# An antibody Fv against a Thermoproteota RNA polymerase sequence

Target, from a DNA-directed RNA polymerase: MPNMKQYTERDYIDEKLLMAVDKAAEILAEHISEWSDTIDAYWLLRRHEDEVGIPVTYDIVEQAVEKVRKTLESTDHSVSQVKV

Starting Fv: VH: QVQLLESGGKLVKPGGSLRLSCAASGFTFSRNAMIWIRQAPGKGLEWISYISSSGFVIIYADSLMGRFTISRDNAKNSLYLQMNSLRTEDTAVYYCARVDFEFDPDGYLFLYLRHWGQGTLVTVSS VL: DIVMTQSPLSLPVTPGEPASISCRSSQSYNPYYTPATPEWYLQKPGQSPQLLIYLASNRLSGVPDRFSGSGSGTDFTLKISRVEAEDAGVYYCMQEYRSTITFGGGTKVEIK

The two are predicted to dock like this:
Amino acid sequence: MPNMKQYTERDYIDEKLLMAVDKAAEILAEHISEWSDTIDAYWLLRRHEDEVGIPVTYDIVEQAVEKVRKTLESTDHSVSQVKV
Amino acid sequence: QVQLLESGGKLVKPGGSLRLSCAASGFTFSRNAMIWIRQAPGKGLEWISYISSSGFVIIYADSLMGRFTISRDNAKNSLYLQMNSLRTEDTAVYYCARVDFEFDPDGYLFLYLRHWGQGTLVTVSS
Amino acid sequence: DIVMTQSPLSLPVTPGEPASISCRSSQSYNPYYTPATPEWYLQKPGQSPQLLIYLASNRLSGVPDRFSGSGSGTDFTLKISRVEAEDAGVYYCMQEYRSTITFGGGTKVEIK
């Protein structure tokens, strides 16, 4: 078992931020037709902060947008390479 | 120099419709979100609606109950407010304002309204 | 939606004296939502509103240093250290909350 005395307040904050980015990305993907840039995404997420779990910051939104973009590129790439 | 000029305000009867315009100059209109704000005679400021720079995100104040439609034409540097089913309580000076976004030191987005038009008066009366 | 409550509604002030305007947000503490950072606007007689203070305490460039904003949580104050005749008008606080914009009811500053 890891030594819990070495688990810092910073480590806890980092984990909450990672979970917030994942949830924000999920929300942005569910609403993919409702935003086109980072400011749109931020404004959308502003209304969903209770689902995100913490107040959103630019860093959370930027990471969530990039995560959605990478997921769409990977999904589109995979679908494109599999003959339908 | 940033300029915003509202037009189209006039006397209309209850139940009527009216379209307001806001002409923008002195900045790249397509890069800014815009809002409408109104002020009834002798009363305070009331936010009406918001439209993002691309027009993709639109938000209305709940009090309007679907009677107003905000739109923009970035090729014409123009913002619009279509007002339907007008009521006497819609009598007000209507302002357009340019939205500026910035991030605070903690990384939270905030907006502020540095540039306002002069307003256009809408009177709804029998 | 939130309510922004201003007090006083009317504030007659002798030139050279200080003025203090209060704004209270009805926004409850909520760890999920972005904290309030209200702004202050002045509407001089016959004019459109103009921004004075953003992020509760930052003066917009060109705003005289006799204007100061302060506060945190739900309680915010605009102070004018020495009121001048040109300061007459109606002062509004404003807050954005969950992508909606709310103005306070206004405080009319009159020069006696």

The site centred on a target helix bearing Ile39, Asp40, Tyr42, Trp43, Arg46 and Arg47, flanked by residues 32–36 and 53–58. Antibody residues are marked HC (heavy chain) or LC (light chain) and numbered sequentially along each chain; unmarked residues belong to the target. All structures and effects here came from prediction, and real binding may differ.

## Contacts along the central helix

The first variant combined HC Tyr50Gly, HC Gly107Asp and LC Thr34Leu. HC Tyr50 had rested on Trp43, HC Gly107 had paired backbones with Tyr58, and LC Thr34 had touched Arg46 and hydrogen-bonded to Glu49. Predicted affinity fell sharply, and no reliable pose emerged. Losing a ring and a hydroxyl while constraining a glycine position offered several possible causes.

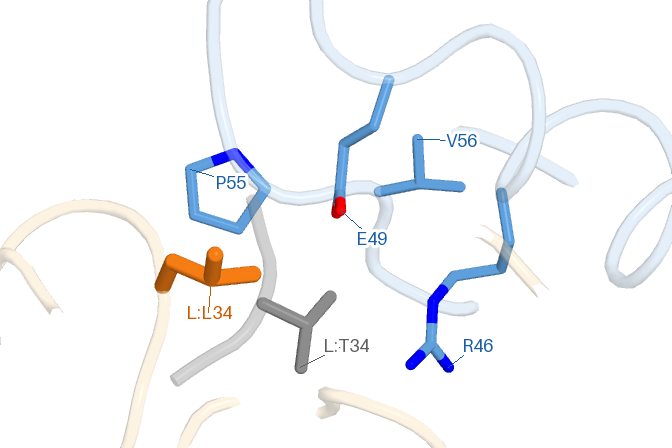
LC Thr34Leu near Arg46, Glu49, Pro55 and Val56, with the old side chain gray, the new orange and the target blue. Each close-up shows one of several predicted models, with close polar atoms joined by dashes; the text counts only contacts that most of the models share.

HC Leu109Ile came with LC Arg98Gln. The leucine had lain against Tyr42 and Trp43, its backbone bonding to Tyr42 and Arg46; the arginine had bonded to the Arg47 backbone. The pair was predicted to be strongly destabilizing for binding. Without a dependable pose, the cause stayed unclear, and the starting design was kept.

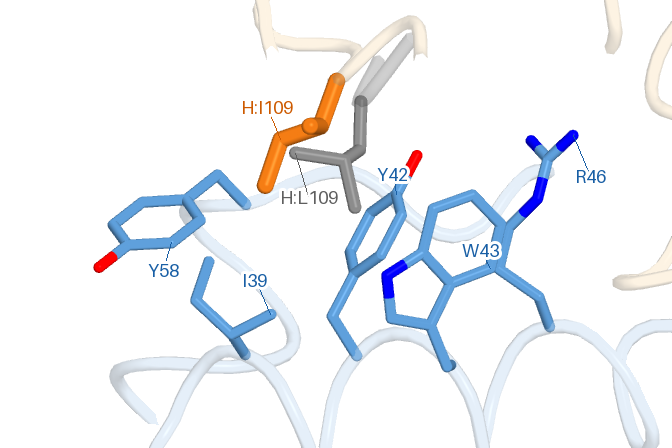
HC Leu109Ile among Ile39, Tyr42, Trp43, Arg46 and Tyr58.

Next were HC Ala33Tyr, HC Phe103Glu and LC Pro35Tyr. Only the phenylalanine had made steady contact, with Tyr42 and Tyr58. The modelled grip tightened, making this the best design so far. HC Tyr33 packed on Ile39 and hydrogen-bonded to Asp40, while LC Tyr35 packed against and bonded to Arg46. These additions probably outweighed the lost ring, since HC Glu103 only grazed Tyr58.

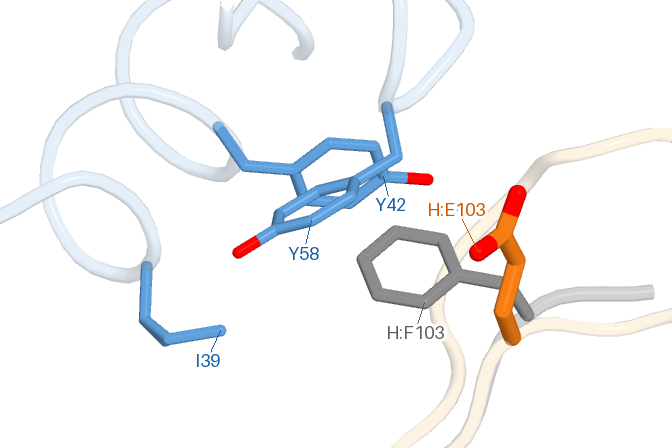
HC Phe103Glu beside Ile39, Tyr42 and Tyr58.

## CDR-H2 and the Asp40 surface

HC Ser54Asp and HC Val57Tyr replaced a hydrogen-bond partner of Ser36 and a small contact on Asp40. Together they were predicted to be highly favorable, and both were carried forward. HC Asp54 kept the Ser36 bond, though close to the like-charged Asp40. HC Tyr57 spread across Asp40, Trp43 and Leu44 and bonded to the Trp43 backbone, while HC Asp62 gained a salt bridge to Arg47. The broader coverage plausibly helped.

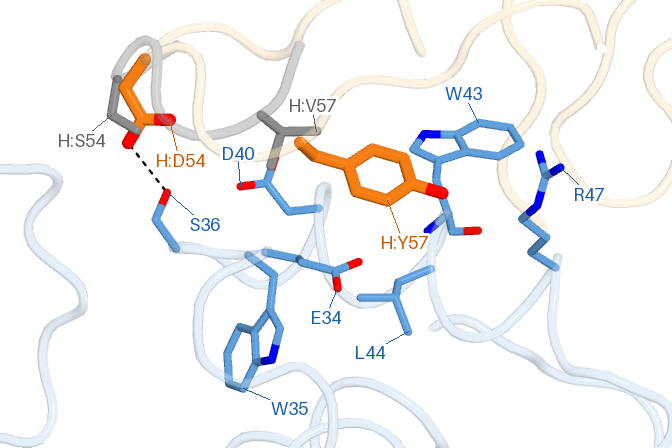
HC Val57Tyr and HC Ser54Asp near Ser36, Asp40, Trp43 and Leu44.

## The CDR3 loops over Tyr42 and Trp43

HC Leu109Pro and LC Glu96Asp altered the leucine on Tyr42, Trp43 and Tyr58, and a glutamate that touched Trp43 and formed a salt bridge with Arg46. The variant showed a large computed loss in affinity and could not be placed with confidence. Proline lacks the backbone NH that may have bonded to Tyr42, and aspartate might fall short of Arg46.

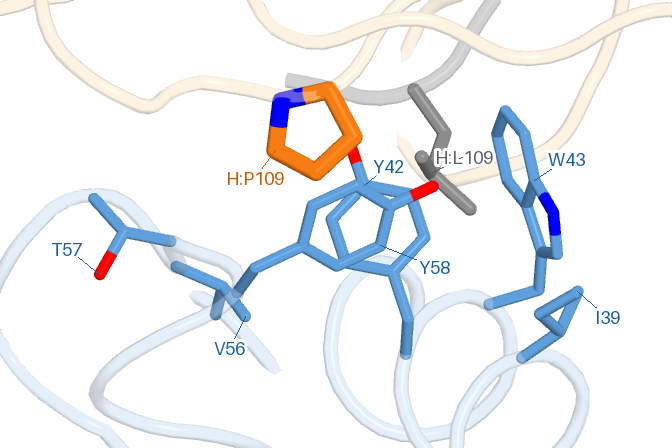
HC Leu109Pro near Ile39, Tyr42, Trp43 and Tyr58.

HC Leu109Ile returned at that aromatic patch, now with LC Arg98Pro, whose arginine had been lying against Asp50. The predicted effect was destabilizing. The isoleucine kept the leucine's contacts and the proline engaged Arg46 and Arg47, but the HC Asp62 salt bridge and LC Tyr33's hold on Arg46 disappeared. The cost may therefore have been indirect.

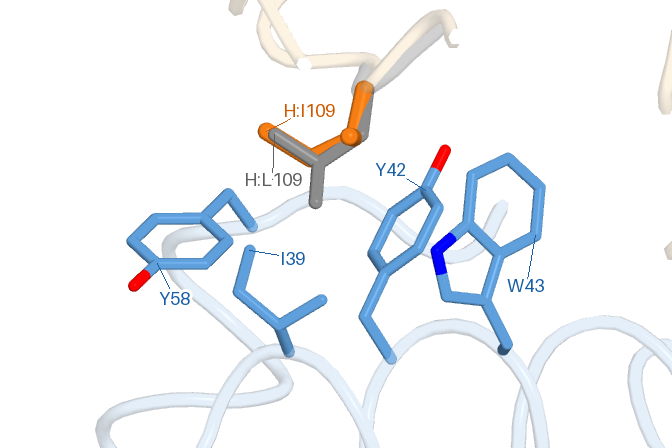
HC Leu109Ile against Ile39, Tyr42, Trp43 and Tyr58.

## Around Trp43 and the Ser36 loop

HC Tyr57Lys and HC Phe101Ile exchanged the ring covering Asp40, Trp43 and Leu44 and the ring on Ile39 and Trp43. The predicted grip loosened. The lysine packed only on Asp40 and put positive charge near Arg47, which lost its salt bridge; the isoleucine hardly reached its partners. Thinner packing and repulsion probably both contributed.

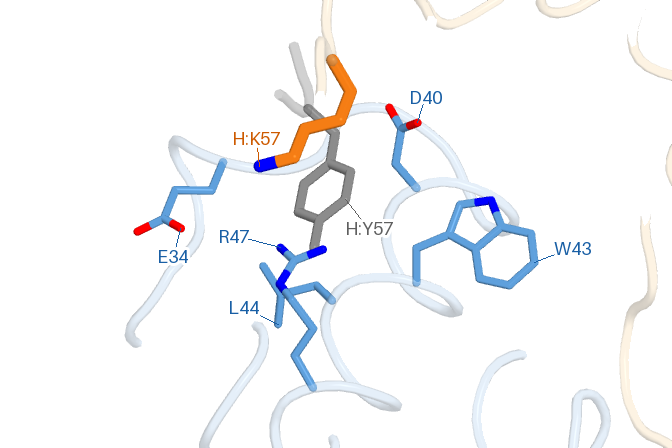
HC Tyr57Lys near Asp40, Trp43, Leu44 and Arg47.

HC Phe56Arg, HC Tyr57Leu and LC Arg98Gln followed. The phenylalanine had rested on Trp35 and Ser36, the tyrosine on Asp40, Trp43 and Leu44, and the arginine on Asp50. The combination was favorable for modelled binding and became the best design so far. HC Arg56 bonded to Ser36 and the backbones of Ile32 and Ser33, a helix end whose carbonyls would suit a guanidinium group. HC Leu57 preserved the packing and paired backbones with Glu34. LC Gln98 bonded to Asp50, so glutamine could be accommodated here despite the earlier result.

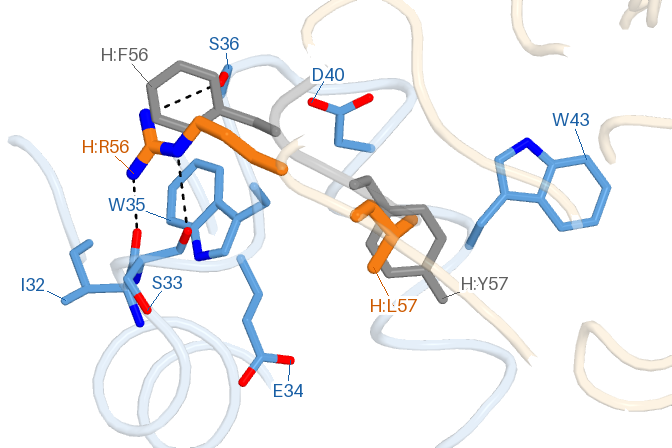
HC Phe56Arg and HC Tyr57Leu beside Ile32 through Ser36, Asp40 and Trp43.

## CDR-L1 and the Pro55 loop

HC Leu57Val shortened that leucine on Asp40, Trp43 and Leu44, alongside LC Tyr32Arg and LC Tyr35Trp. LC Tyr32 had covered Glu49 and Gly53 through Pro55; LC Tyr35 now lay on Pro55. Computed affinity dropped steeply. The valine reached only Asp40, the arginine brushed Pro55 and the tryptophan found no steady partner. With the HC Asp62 salt bridge also gone, the interface had apparently thinned on both sides.

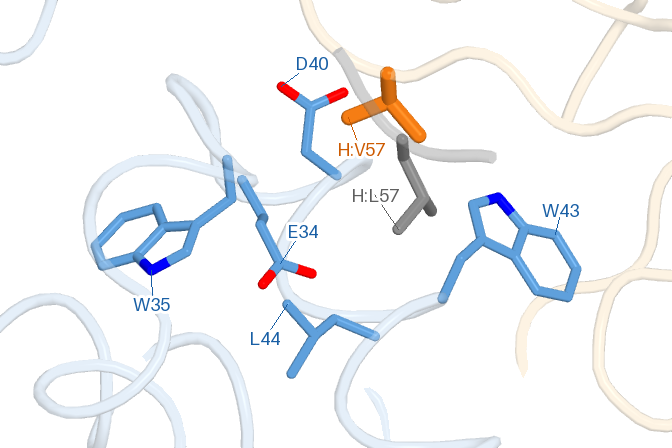
HC Leu57Val near Glu34, Asp40, Trp43 and Leu44.

## The rim and neighbouring contacts

HC Asp106Tyr, HC Leu111Asn and HC Leu113Phe changed residues that, respectively, grazed Thr57, packed on Trp43 and made no steady contact. The prediction was essentially neutral, and none was kept. The asparagine still met Trp43 and neither new ring added contact, suggesting tolerant positions.

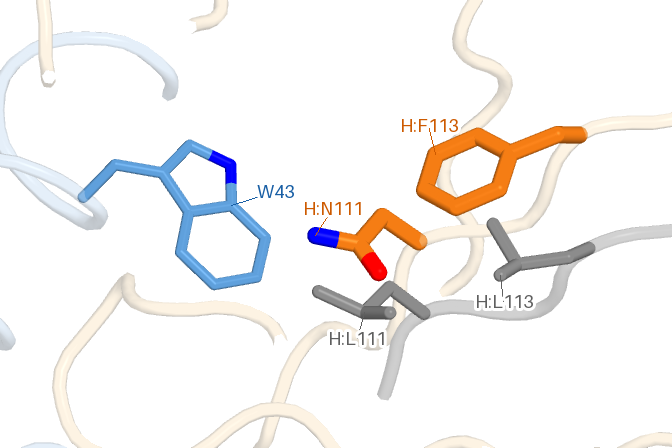
HC Leu111Asn and HC Leu113Phe, with Trp43.

HC Phe101Leu, LC Tyr32Ala and LC Thr100Glu replaced contacts with Ile39 and Trp43, the Pro55 loop, and Arg47, respectively. The modelled grip neither tightened nor loosened appreciably, so the design stayed as it was. The leucine retained Trp43, the alanine barely reached Pro55 and the glutamate lost contact. Neighbouring LC Tyr33 took up Glu49, Ile54 and Pro55, probably compensating.

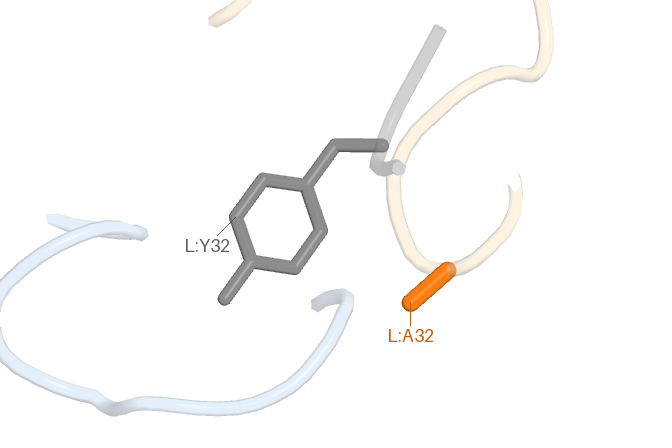
LC Tyr32Ala, with the old binder laid onto the new pose and no target residue close enough to draw.

HC Asn32Tyr, HC Arg114Glu and LC Tyr33Glu all involved residues without steady contacts in the best design so far. They were about neutral for predicted binding and were dropped. The replacements found no partners either, which likely explained the indifference.

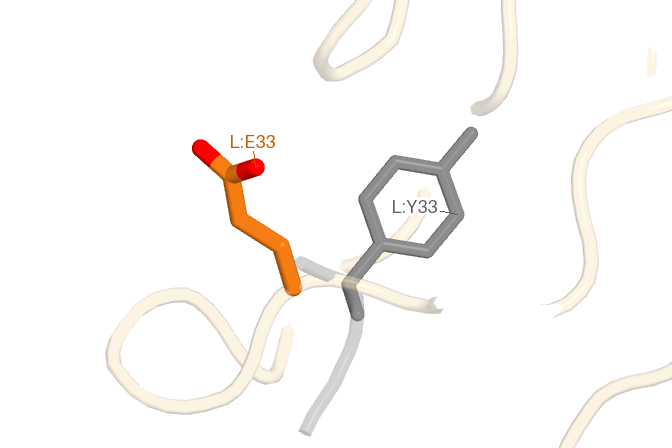
LC Tyr33Glu, with no target residue close enough to draw.

HC Asn32Tyr was also paired with HC Val99Glu, another position off the contact surface. Computed affinity scarcely changed, and neither was kept. Both new side chains remained unengaged, presumably too remote to matter.

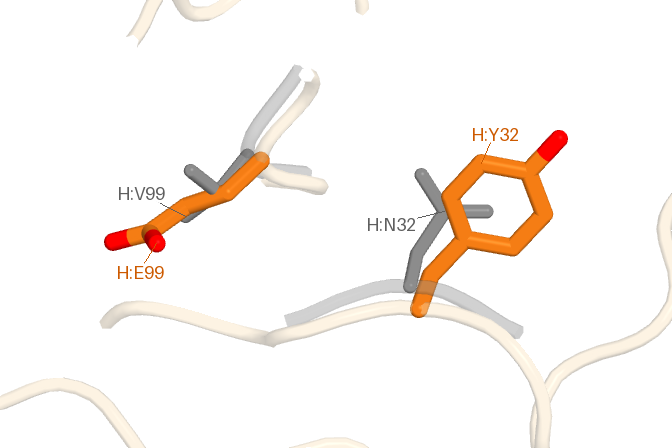
HC Val99Glu and HC Asn32Tyr, with no target residue near enough to show.

## Charged and aromatic contacts across the site

HC Ser52Arg, HC Phe101His and LC Glu96Gly changed a serine skimming Asp40, the ring on Ile39 and Trp43, and the salt-bridge partner of Arg46. The set was predicted to be strongly destabilizing. The arginine formed a salt bridge with Asp40 and the histidine bonded to Trp43, but the pose shifted and HC Asp54 lost Ser36. Forfeiting the Arg46 bridge, or crowding by the arginine, may have been responsible.

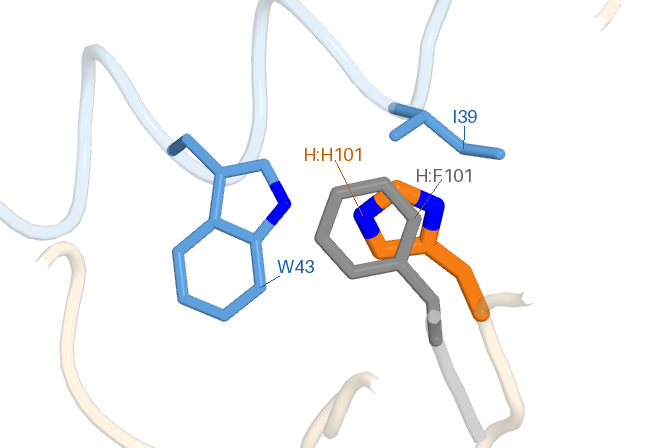
HC Phe101His beside Ile39 and Trp43.

HC Asp54Tyr, HC Glu103Trp and LC Tyr32His replaced residues bonding to Ser36, touching Tyr58 and covering the Pro55 loop, respectively. The predicted grip stayed about the same, and the mutations were not adopted. The tryptophan packed on Tyr42 and Tyr58, perhaps offsetting the faint contacts left at the other positions.

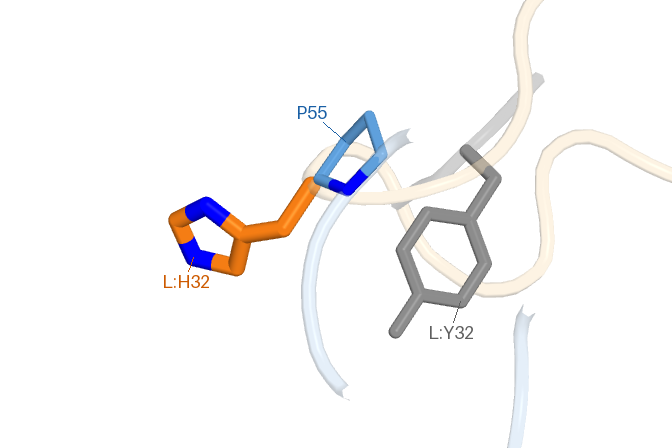
LC Tyr32His near Pro55, with the old binder laid onto the new pose.

## What the predictions favor

The best design overall had a confidently modelled interface and far better predicted binding than the start. It carried HC Ala33Tyr, HC Ser54Asp, HC Phe56Arg, HC Val57Leu, HC Phe103Glu, LC Pro35Tyr and LC Arg98Gln.

Final Fv: VH: QVQLLESGGKLVKPGGSLRLSCAASGFTFSRNYMIWIRQAPGKGLEWISYISSDGRLIIYADSLMGRFTISRDNAKNSLYLQMNSLRTEDTAVYYCARVDFEEDPDGYLFLYLRHWGQGTLVTVSS VL: DIVMTQSPLSLPVTPGEPASISCRSSQSYNPYYTYATPEWYLQKPGQSPQLLIYLASNRLSGVPDRFSGSGSGTDFTLKISRVEAEDAGVYYCMQEYQSTITFGGGTKVEIK

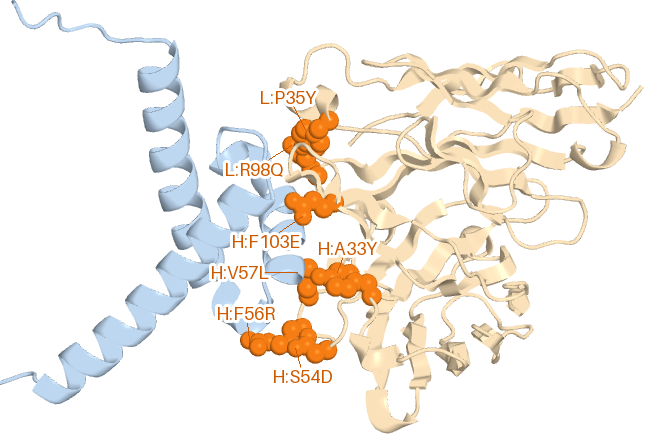
The whole complex, target pale blue and binder pale orange, with side chains changed from the start as orange spheres.

Mutations came in groups, so individual preferences remain inferences. The predictions favor surrounding Trp43 and its neighbours with nonpolar bulk: leucine or tyrosine at HC 57, phenylalanine or leucine at HC 101, and leucine at HC 109. Around that core they favor tyrosine at HC 33 for Asp40, arginine at HC 56 for the helix end, and carboxylates at LC 96 and HC 62 for Arg46 and Arg47, with glutamate's reach at LC 96. The backbone bonds from HC Gly107 to Tyr58 and HC Leu109 to Tyr42 appear worth preserving.

They argue against a short or positive side chain at HC 57, proline at HC 109, and shortening LC Glu96. Adding bulk or charge where the target is out of reach brought no predicted benefit.